Substitutions in a nanobody directed against a bacterial Mrr domain protein

The target is a bacterial type IV restriction endonuclease Mrr domain-containing protein, or possibly one domain of it, with the sequence: MIPPFEFENWAVIALGGVPNTVQVGDMGIDGRIFPVGTRPQDQHSMFAGDWFPVQVKQQDRVGRPDIDSFEVVMEREDRPRGFFVAFSFTSDAVSECAAFHRRTNRLIKLITVQEILDEQHVQKM

The starting binder is a nanobody (VHH) of 115 residues: QVQLQESGGGLVQAGGSLRLSCAASGSIAGIDAVTWYRQAPGKQREWVATMFSDIPDDYASSVEGRFTLSRDNAKNTVYLQMNSLKPEDTAVYYCNLFDEVDQYWGQGTQVTVSS

Folding the sequences together gives this model.
């Protein structure tokens, strides 16, 4: 089993994001994805531009409570989309993401570790 | 930079059918979600249905069983097939698309269902 912090950083980097350098005072965000052409030009405004939170759990069957917690993060940061990485998700987690989008127009993309590995294999070709 | 163009609206009698199209200016193979909203005069915008890339499509209870989402990747178009139309379905219908980077809105297409 990989230590959680190393696993989180691997997953964030594999998605093309930037892992947290310090895990203090920013609970629920393990990293950030910056869309192409929107990267910050100033360290004081690193998080002022367009970016998407990433949360990672080294778990199977991530459920609705974990999604609910991530929803709070997305609303707190006023982000239109976020990414949640785990080994697998329950049907309740999937249903909650649909409900969240329905009521807020915010999109949580659920990504499995296997999907990350499959994408890396294709890119090596 | 993706542009969306809705079409397929019009006047139809109750019980009839229409197919709305949301055509994108670029590939839709990599999109994360396409959502239809509708807005009747004097009412708030109402969610209708969402096509997700990686989870089952979702429908408002008022349209479930009557409306169906589909897509044609070769034409970069998402469709909303509307059957058994009712006067309360009368509205301007808008599509919203989430790609990998951003979201985009169309300008809307009018659907009018006469009783």
């Amino acid at each position: 089993m990989i230590p959680p912090f190393e696993f989180e950083n691997w997953a964030v980097i594999a998605l093309g994001g930037v892992p947290n350098t310090v895990q203090v005072g920013d609970m629920g965000i393990d990293g950030r994805i910056f869309p192409v052409g929107t990267r910050p030009q100033d360290q004081h405004s690193m998080f002022a531009g367009d970016w998407f939170p990433v949360q990672v759990k080294q778990q199977d069957r991530v459920g609705r409570p974990d999604i609910d917690s991530f929803e709070v993060v997305m609303e707190r940061e006023d982000r239109p989309r976020g990414f949640f990485v785990a080994f697998s998700f329950t049907s309740d987690a999937v249903s909650e993401c649909a409900a969240f989008h329905r009521r807020t127009n915010r999109l949580i993309k659920l990504i499995t570790v296997q999907e990350i590995l499959d994408e890396q294999h294709v890119q090596k070709m | 930079q993706v542009q969306l163009q809705e079409s397929g609206g019009g006047l139809v009698q109750a019980g009839g059918s229409l197919r709305l199209s949301c055509a994108a200016s670029g590939s839709i193979a990599g999109i994360d979600a396409v959502t239809w909203y509708r807005q009747a005069p004097g009412k708030q915008r109402e969610w209708v249905a969402t096509m997700f890339s990686d989870i089952p499509d979702d429908y408002a209870s008022s349209v479930e069983g009557r409306f169906t989402l589909s897509r044609d990747n070769a034409k970069n178009t998402v469709y909303l097939q509307m059957n058994s139309l009712k006067p309360e379905d009368t509205a301007v219908y808008y599509c919203n698309l989430f790609d990998e980077v951003d979201q985009y809105w169309g300008q809307g297409t009018q659907v009018t269902v006469s009783s």

Residues are numbered sequentially along each chain, without an antibody numbering scheme. All structures and binding effects described here are computed estimates that only experiment could confirm.

The site on the target combines a helical face (V94, C97, A98, H101 and R102), strand residues (including F52, R81 and L107 to L110) and loop residues (including P35, P80 and N105). It offers both nonpolar surface and the positive charges of R81, R102 and K109. The nanobody meets it with all three CDRs and with framework residues Y37 and W47, which touch target N105 and R102, respectively. Each design is made from, and compared with, the best so far, called the baseline, which at first is the starting nanobody.

The first design carries D58->Y in CDR2, and predicted affinity falls sharply. In the baseline, binder D58 forms a salt bridge with R102 on the target helix. Tyrosine removes the negative charge and adds a bulky ring, either of which could disturb that pairing. The variant has no reliable modelled pose, so the explanation rests on the old contact alone.

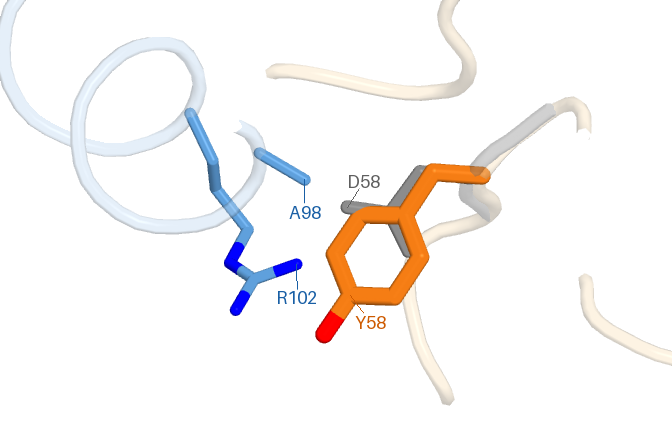
D58->Y is overlaid on the baseline pose near target A98 and R102, with the old side chain gray, the new one orange and target residues blue. These views use one predicted model apiece and draw its polar contacts as dashes; only those that persist from model to model count as bonds in the text.

With F98->L in CDR3, the design scores far below the baseline. Binder F98 lies against target R81, H101, N105 and L107, joining the helix, loop and strand parts of the site. Leucine is hydrophobic too, but it is smaller and has no flat aromatic face, so it probably covers this surface less well. Its own contacts are unknown because the complex cannot be modelled with confidence.

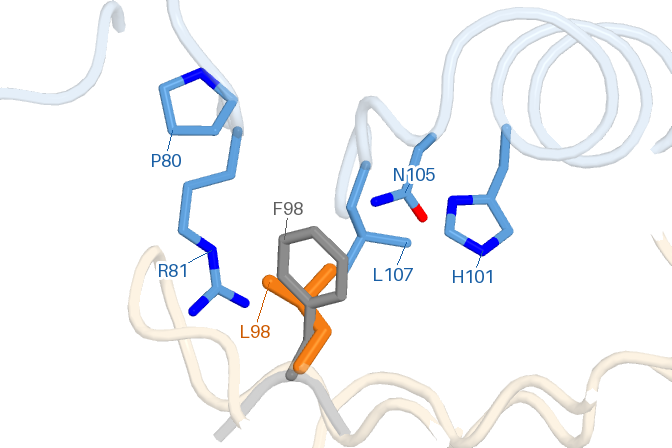
F98->L is overlaid on the baseline pose among target P80, R81, H101, N105 and L107.

Predicted affinity is also lower for F98->T at the same position. Threonine is short and partly polar, and is unlikely to span the surface from target R81 to H101 as the ring does. No dependable pose emerges. The loss is less severe than with leucine, so size alone does not order the outcomes here.

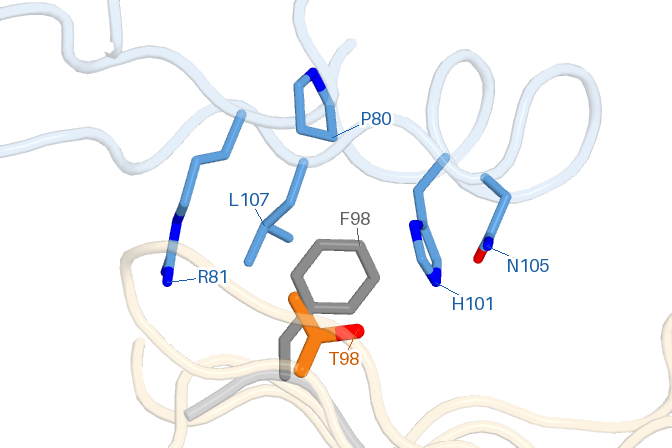
F98->T is overlaid on the baseline pose, with target P80, R81, H101, N105 and L107 drawn.

Combining T35->H in CDR1 with D58->Q in CDR2 gives a much lower predicted affinity. Binder T35 hydrogen bonds to target H101, and a histidine ring may be too large for that space. Glutamine at 58 remains polar but cannot form the salt bridge with target R102. The placement of this variant is uncertain, and the loss cannot be divided between the two substitutions.

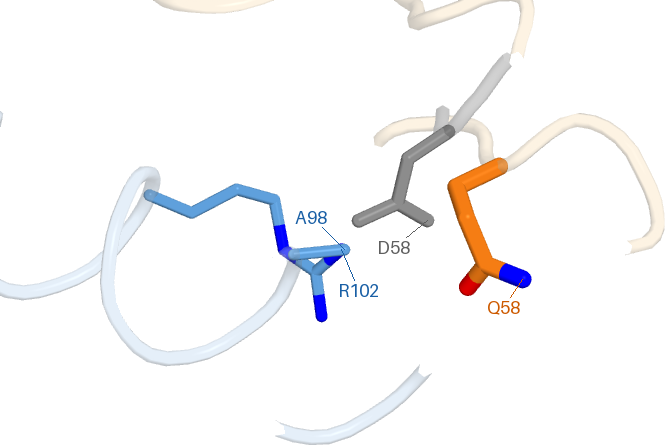
D58->Q is shown beside target A98 and R102.

The next design pairs F52->W in CDR2 with F98->L, and it scores well below the baseline. Binder F52 rests on target A98, H101 and L107, where a larger ring might be crowded, although there is no trustworthy pose to check. Since F98->L causes a large predicted loss alone, the result says little about tryptophan at 52, except that it does not rescue the leucine.

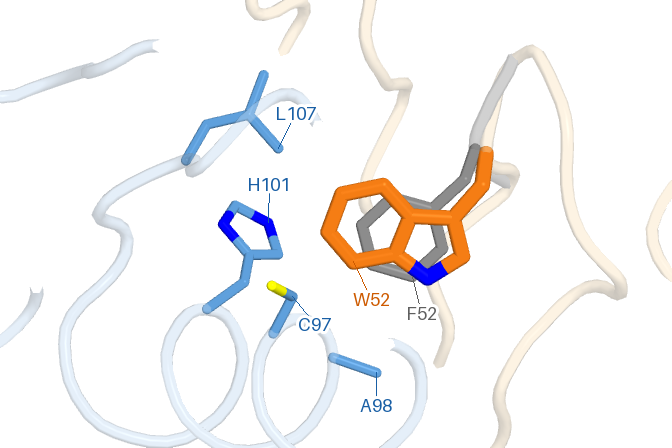
F52->W is overlaid on the baseline pose near target C97, A98, H101 and L107.

When F52->V and D54->V are made together in CDR2, predicted affinity falls. Valine at 52 has much less surface to lay against target H101 and L107, and valine at 54 gives up the starting salt bridge with target K109. The model does not settle on a binding arrangement, and either substitution, or both, could be responsible.

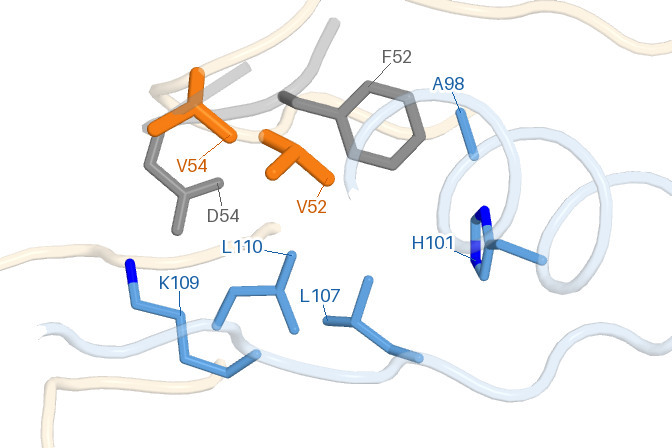
F52->V and D54->V are shown with target A98, H101, L107, K109 and L110.

The substitution D32->H in CDR1 brings a large fall in predicted affinity. Binder D32 forms salt bridges with both target R81 and K109, and also lies against the K109 side chain. A mostly neutral histidine cannot balance two positive neighbours in this way. Lost charge pairing is therefore the likely cause, though the variant's pose is too uncertain to show it.

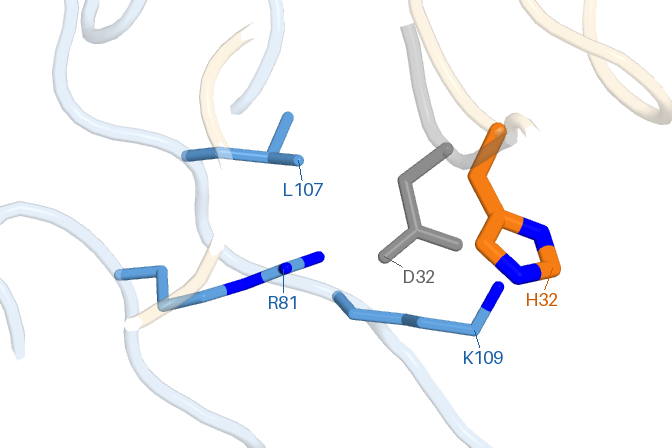
D32->H is overlaid on the baseline pose beside target R81, L107 and K109.

A design with D99->E in CDR3 scores below the baseline. Binder D99 hydrogen bonds to target R81 through the backbone, which glutamate could in principle do too, while keeping the same charge. The contacts thus offer no clear explanation, and the variant has no reliable pose. The longer side chain may alter the preferred shape of the loop.

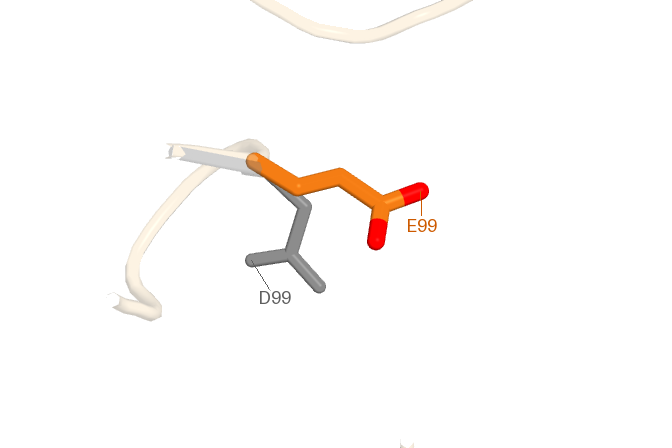
D99->E is shown with no target residue near enough to be drawn.

For I55->L in CDR2 together with N96->L in CDR3, predicted affinity is lower. Binder I55 touches V94 on the target helix, whereas binder N96 only grazes target N105. The first substitution changes the branching of a hydrophobic side chain, and the second puts a nonpolar group near a polar one. Either could be unfavorable, and no well-defined complex is available to separate them.

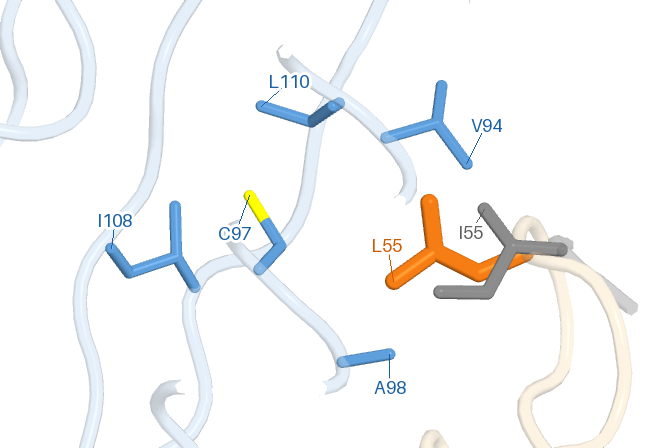
I55->L is shown near target V94, C97, A98, I108 and L110.

Position 58 changes again in D58->T, and predicted affinity falls, though less steeply than with tyrosine. Threonine is close to aspartate in size but has no charge to offer target R102, and the variant cannot be placed with confidence. Tyrosine, glutamine and threonine differ in shape yet all appear in designs with lower predicted affinity, which suggests that the negative charge matters.

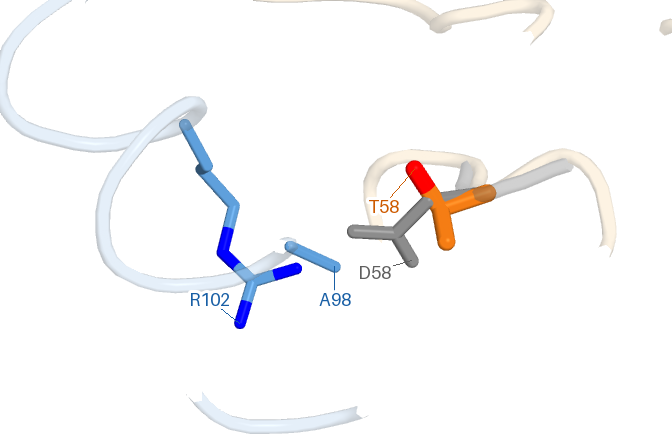
D58->T is overlaid on the baseline pose next to target A98 and R102.

With F52->M in CDR2, the design scores below the baseline. Methionine keeps the hydrophobic character of binder F52 but replaces a rigid ring with a flexible chain. The pose is unresolved, but a reasonable inference is that the surface of target A98, H101 and L107 suits the shape of phenylalanine, and that hydrophobicity alone is insufficient.

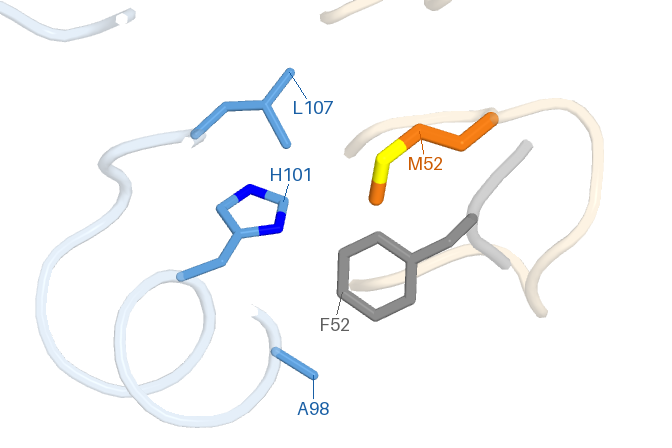
F52->M is shown against target A98, H101 and L107.

The substitution A29->R lies in CDR1, and predicted affinity rises. Neither alanine nor arginine at this position makes a persistent contact with the target. Elsewhere, binder I55 now reaches target A98 as well as V94. The effect may be indirect, through the seating of the loops, but the contacts do not really explain it. This design becomes the baseline, and R29 is carried forward.

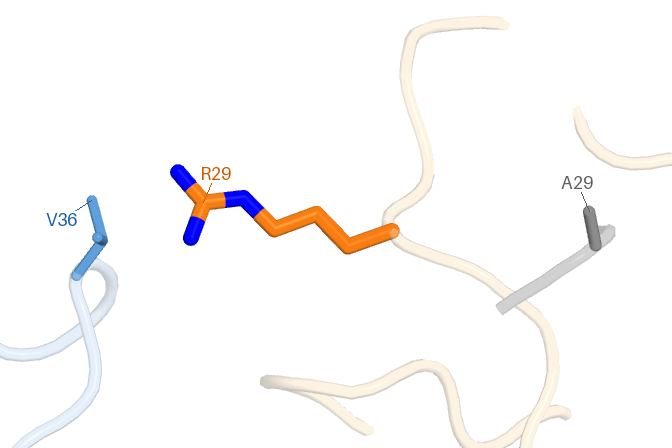
A29->R is shown near target V36, with the previous binder overlaid on the new pose.

On this background, I55->S in CDR2 is combined with F98->L in CDR3, and predicted affinity is far lower. Serine is small and polar, a poor match for the nonpolar target V94 and A98 that binder I55 covers. Leucine again removes the ring at 98, which in this baseline touches target P80 as well as R81, H101, N105 and L107. No credible pose is found, and the earlier result for F98->L means that serine need not be the cause.

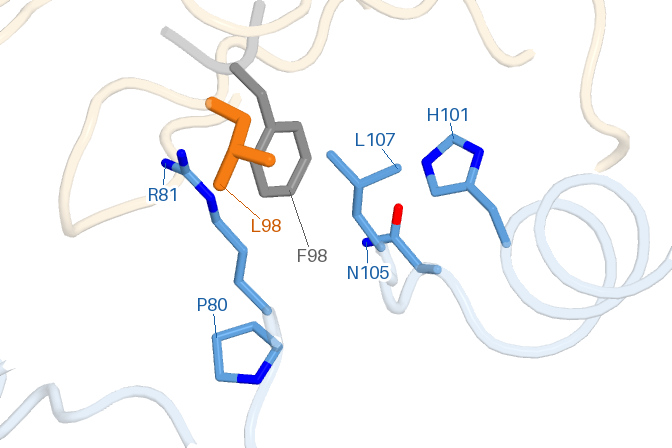
F98->L is shown among target P80, R81, H101, N105 and L107.

Introducing S53->P in CDR2 makes predicted affinity fall steeply. Binder S53 has only a marginal contact with target K109 in the current baseline, and proline has no lasting contact at all. However, the whole nanobody shifts. Binder F98 leaves target H101, and the hydrogen bonds from the binder E100 backbone to target R81 and from binder Q103 to target N105 are lost. Proline restricts the backbone and lacks an amide hydrogen, so it plausibly reshapes CDR2, with effects that reach CDR3.

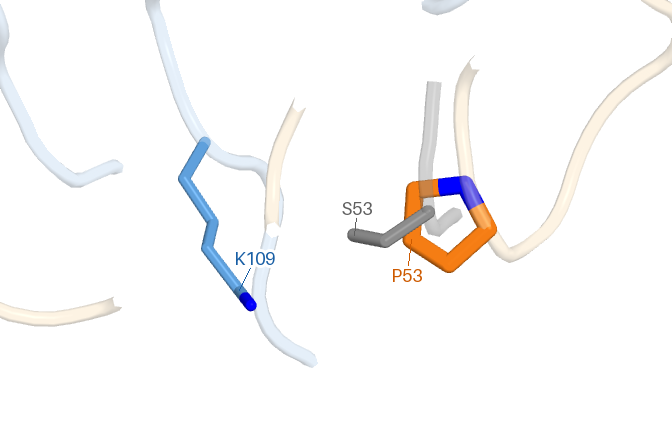
S53->P is shown beside target K109.

At the neighbouring position, D54->Y gives a design that scores above the baseline. Although binder D54 forms a salt bridge in the starting design, by this stage it merely brushes target K109 and L110. Tyrosine lies along target L107, I108 and K109 and hydrogen bonds to the backbone of I108. An exposed strand suits this chemistry, as the ring can cover nonpolar atoms while the hydroxyl can reach the main chain, which a valine could not do. These gains appear to outweigh the loss of the contact between binder V101 and target P35. Y54 joins R29 in the new baseline.

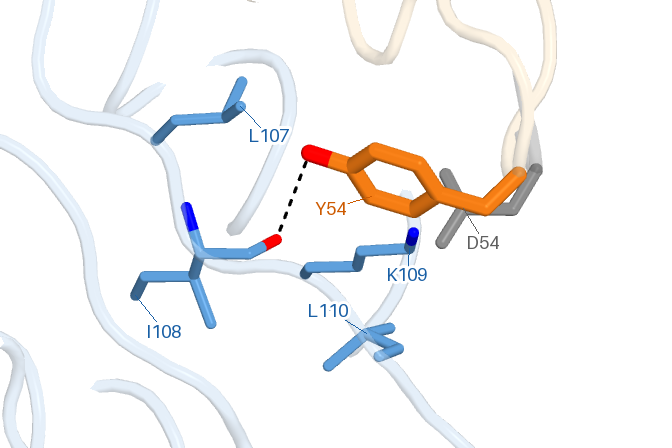
D54->Y is shown with target L107, I108, K109 and L110.

With A33->V in CDR1 and F98->W in CDR3, predicted affinity is higher than that of the baseline. Binder V33 keeps the alanine's contact with target L107, using a larger nonpolar side chain. Binder W98 retains target R81 and L107 and reaches target P80 and F52, while giving up H101. Its broad ring probably suits the proline and aromatic surface on that side of the site.

The surrounding contacts adjust. Binder T35 trades its hydrogen bond to target H101 for packing, D58 presses closer to target R102, and V101 gains target F52. Binder F52 loses target A98, and Y54 loses target L107. Both substitutions are kept, but neither is tested alone, so the credit belongs to the pair.

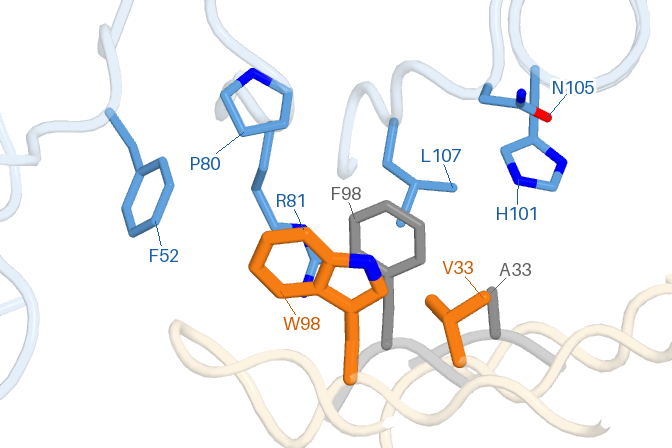
F98->W and A33->V are shown with target F52, P80, R81, H101, N105 and L107.

This design, carrying A29->R, A33->V, D54->Y and F98->W, is the best overall. Its predicted affinity is far higher than that of the starting nanobody, and its interface is modelled with confidence. Its sequence is: QVQLQESGGGLVQAGGSLRLSCAASGSIRGIDVVTWYRQAPGKQREWVATMFSYIPDDYASSVEGRFTLSRDNAKNTVYLQMNSLKPEDTAVYYCNLWDEVDQYWGQGTQVTVSS

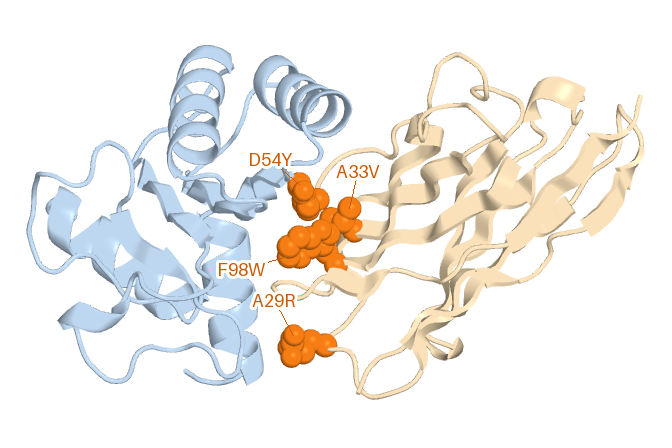
The final complex is shown with the target pale blue, the binder pale orange and the side chains that differ from the start as orange spheres.

For this target, the predictions favor a binder with aromatic side chains flanked by acidic ones. Aspartate at binder position 32 pairs with target R81 and K109, and aspartate at 58 with target R102. Phenylalanine at 52 covers target H101 and L107, while tyrosine at 54 follows the strand at target I108 and K109. Position 98 favors a large aromatic ring against target P80, R81 and L107, with the best result from tryptophan accompanied by valine at 33. Isoleucine at 55 covers target V94, C97 and A98, and arginine at 29 is favored for reasons that remain unclear.

The predictions argue against removing the charge at 32 or 58, replacing the ring at 52 or 98 with a nonaromatic side chain, and placing proline at 53. Even lengthening D99 to glutamate is disfavored, so chemical similarity is no guarantee that a substitution will be tolerated.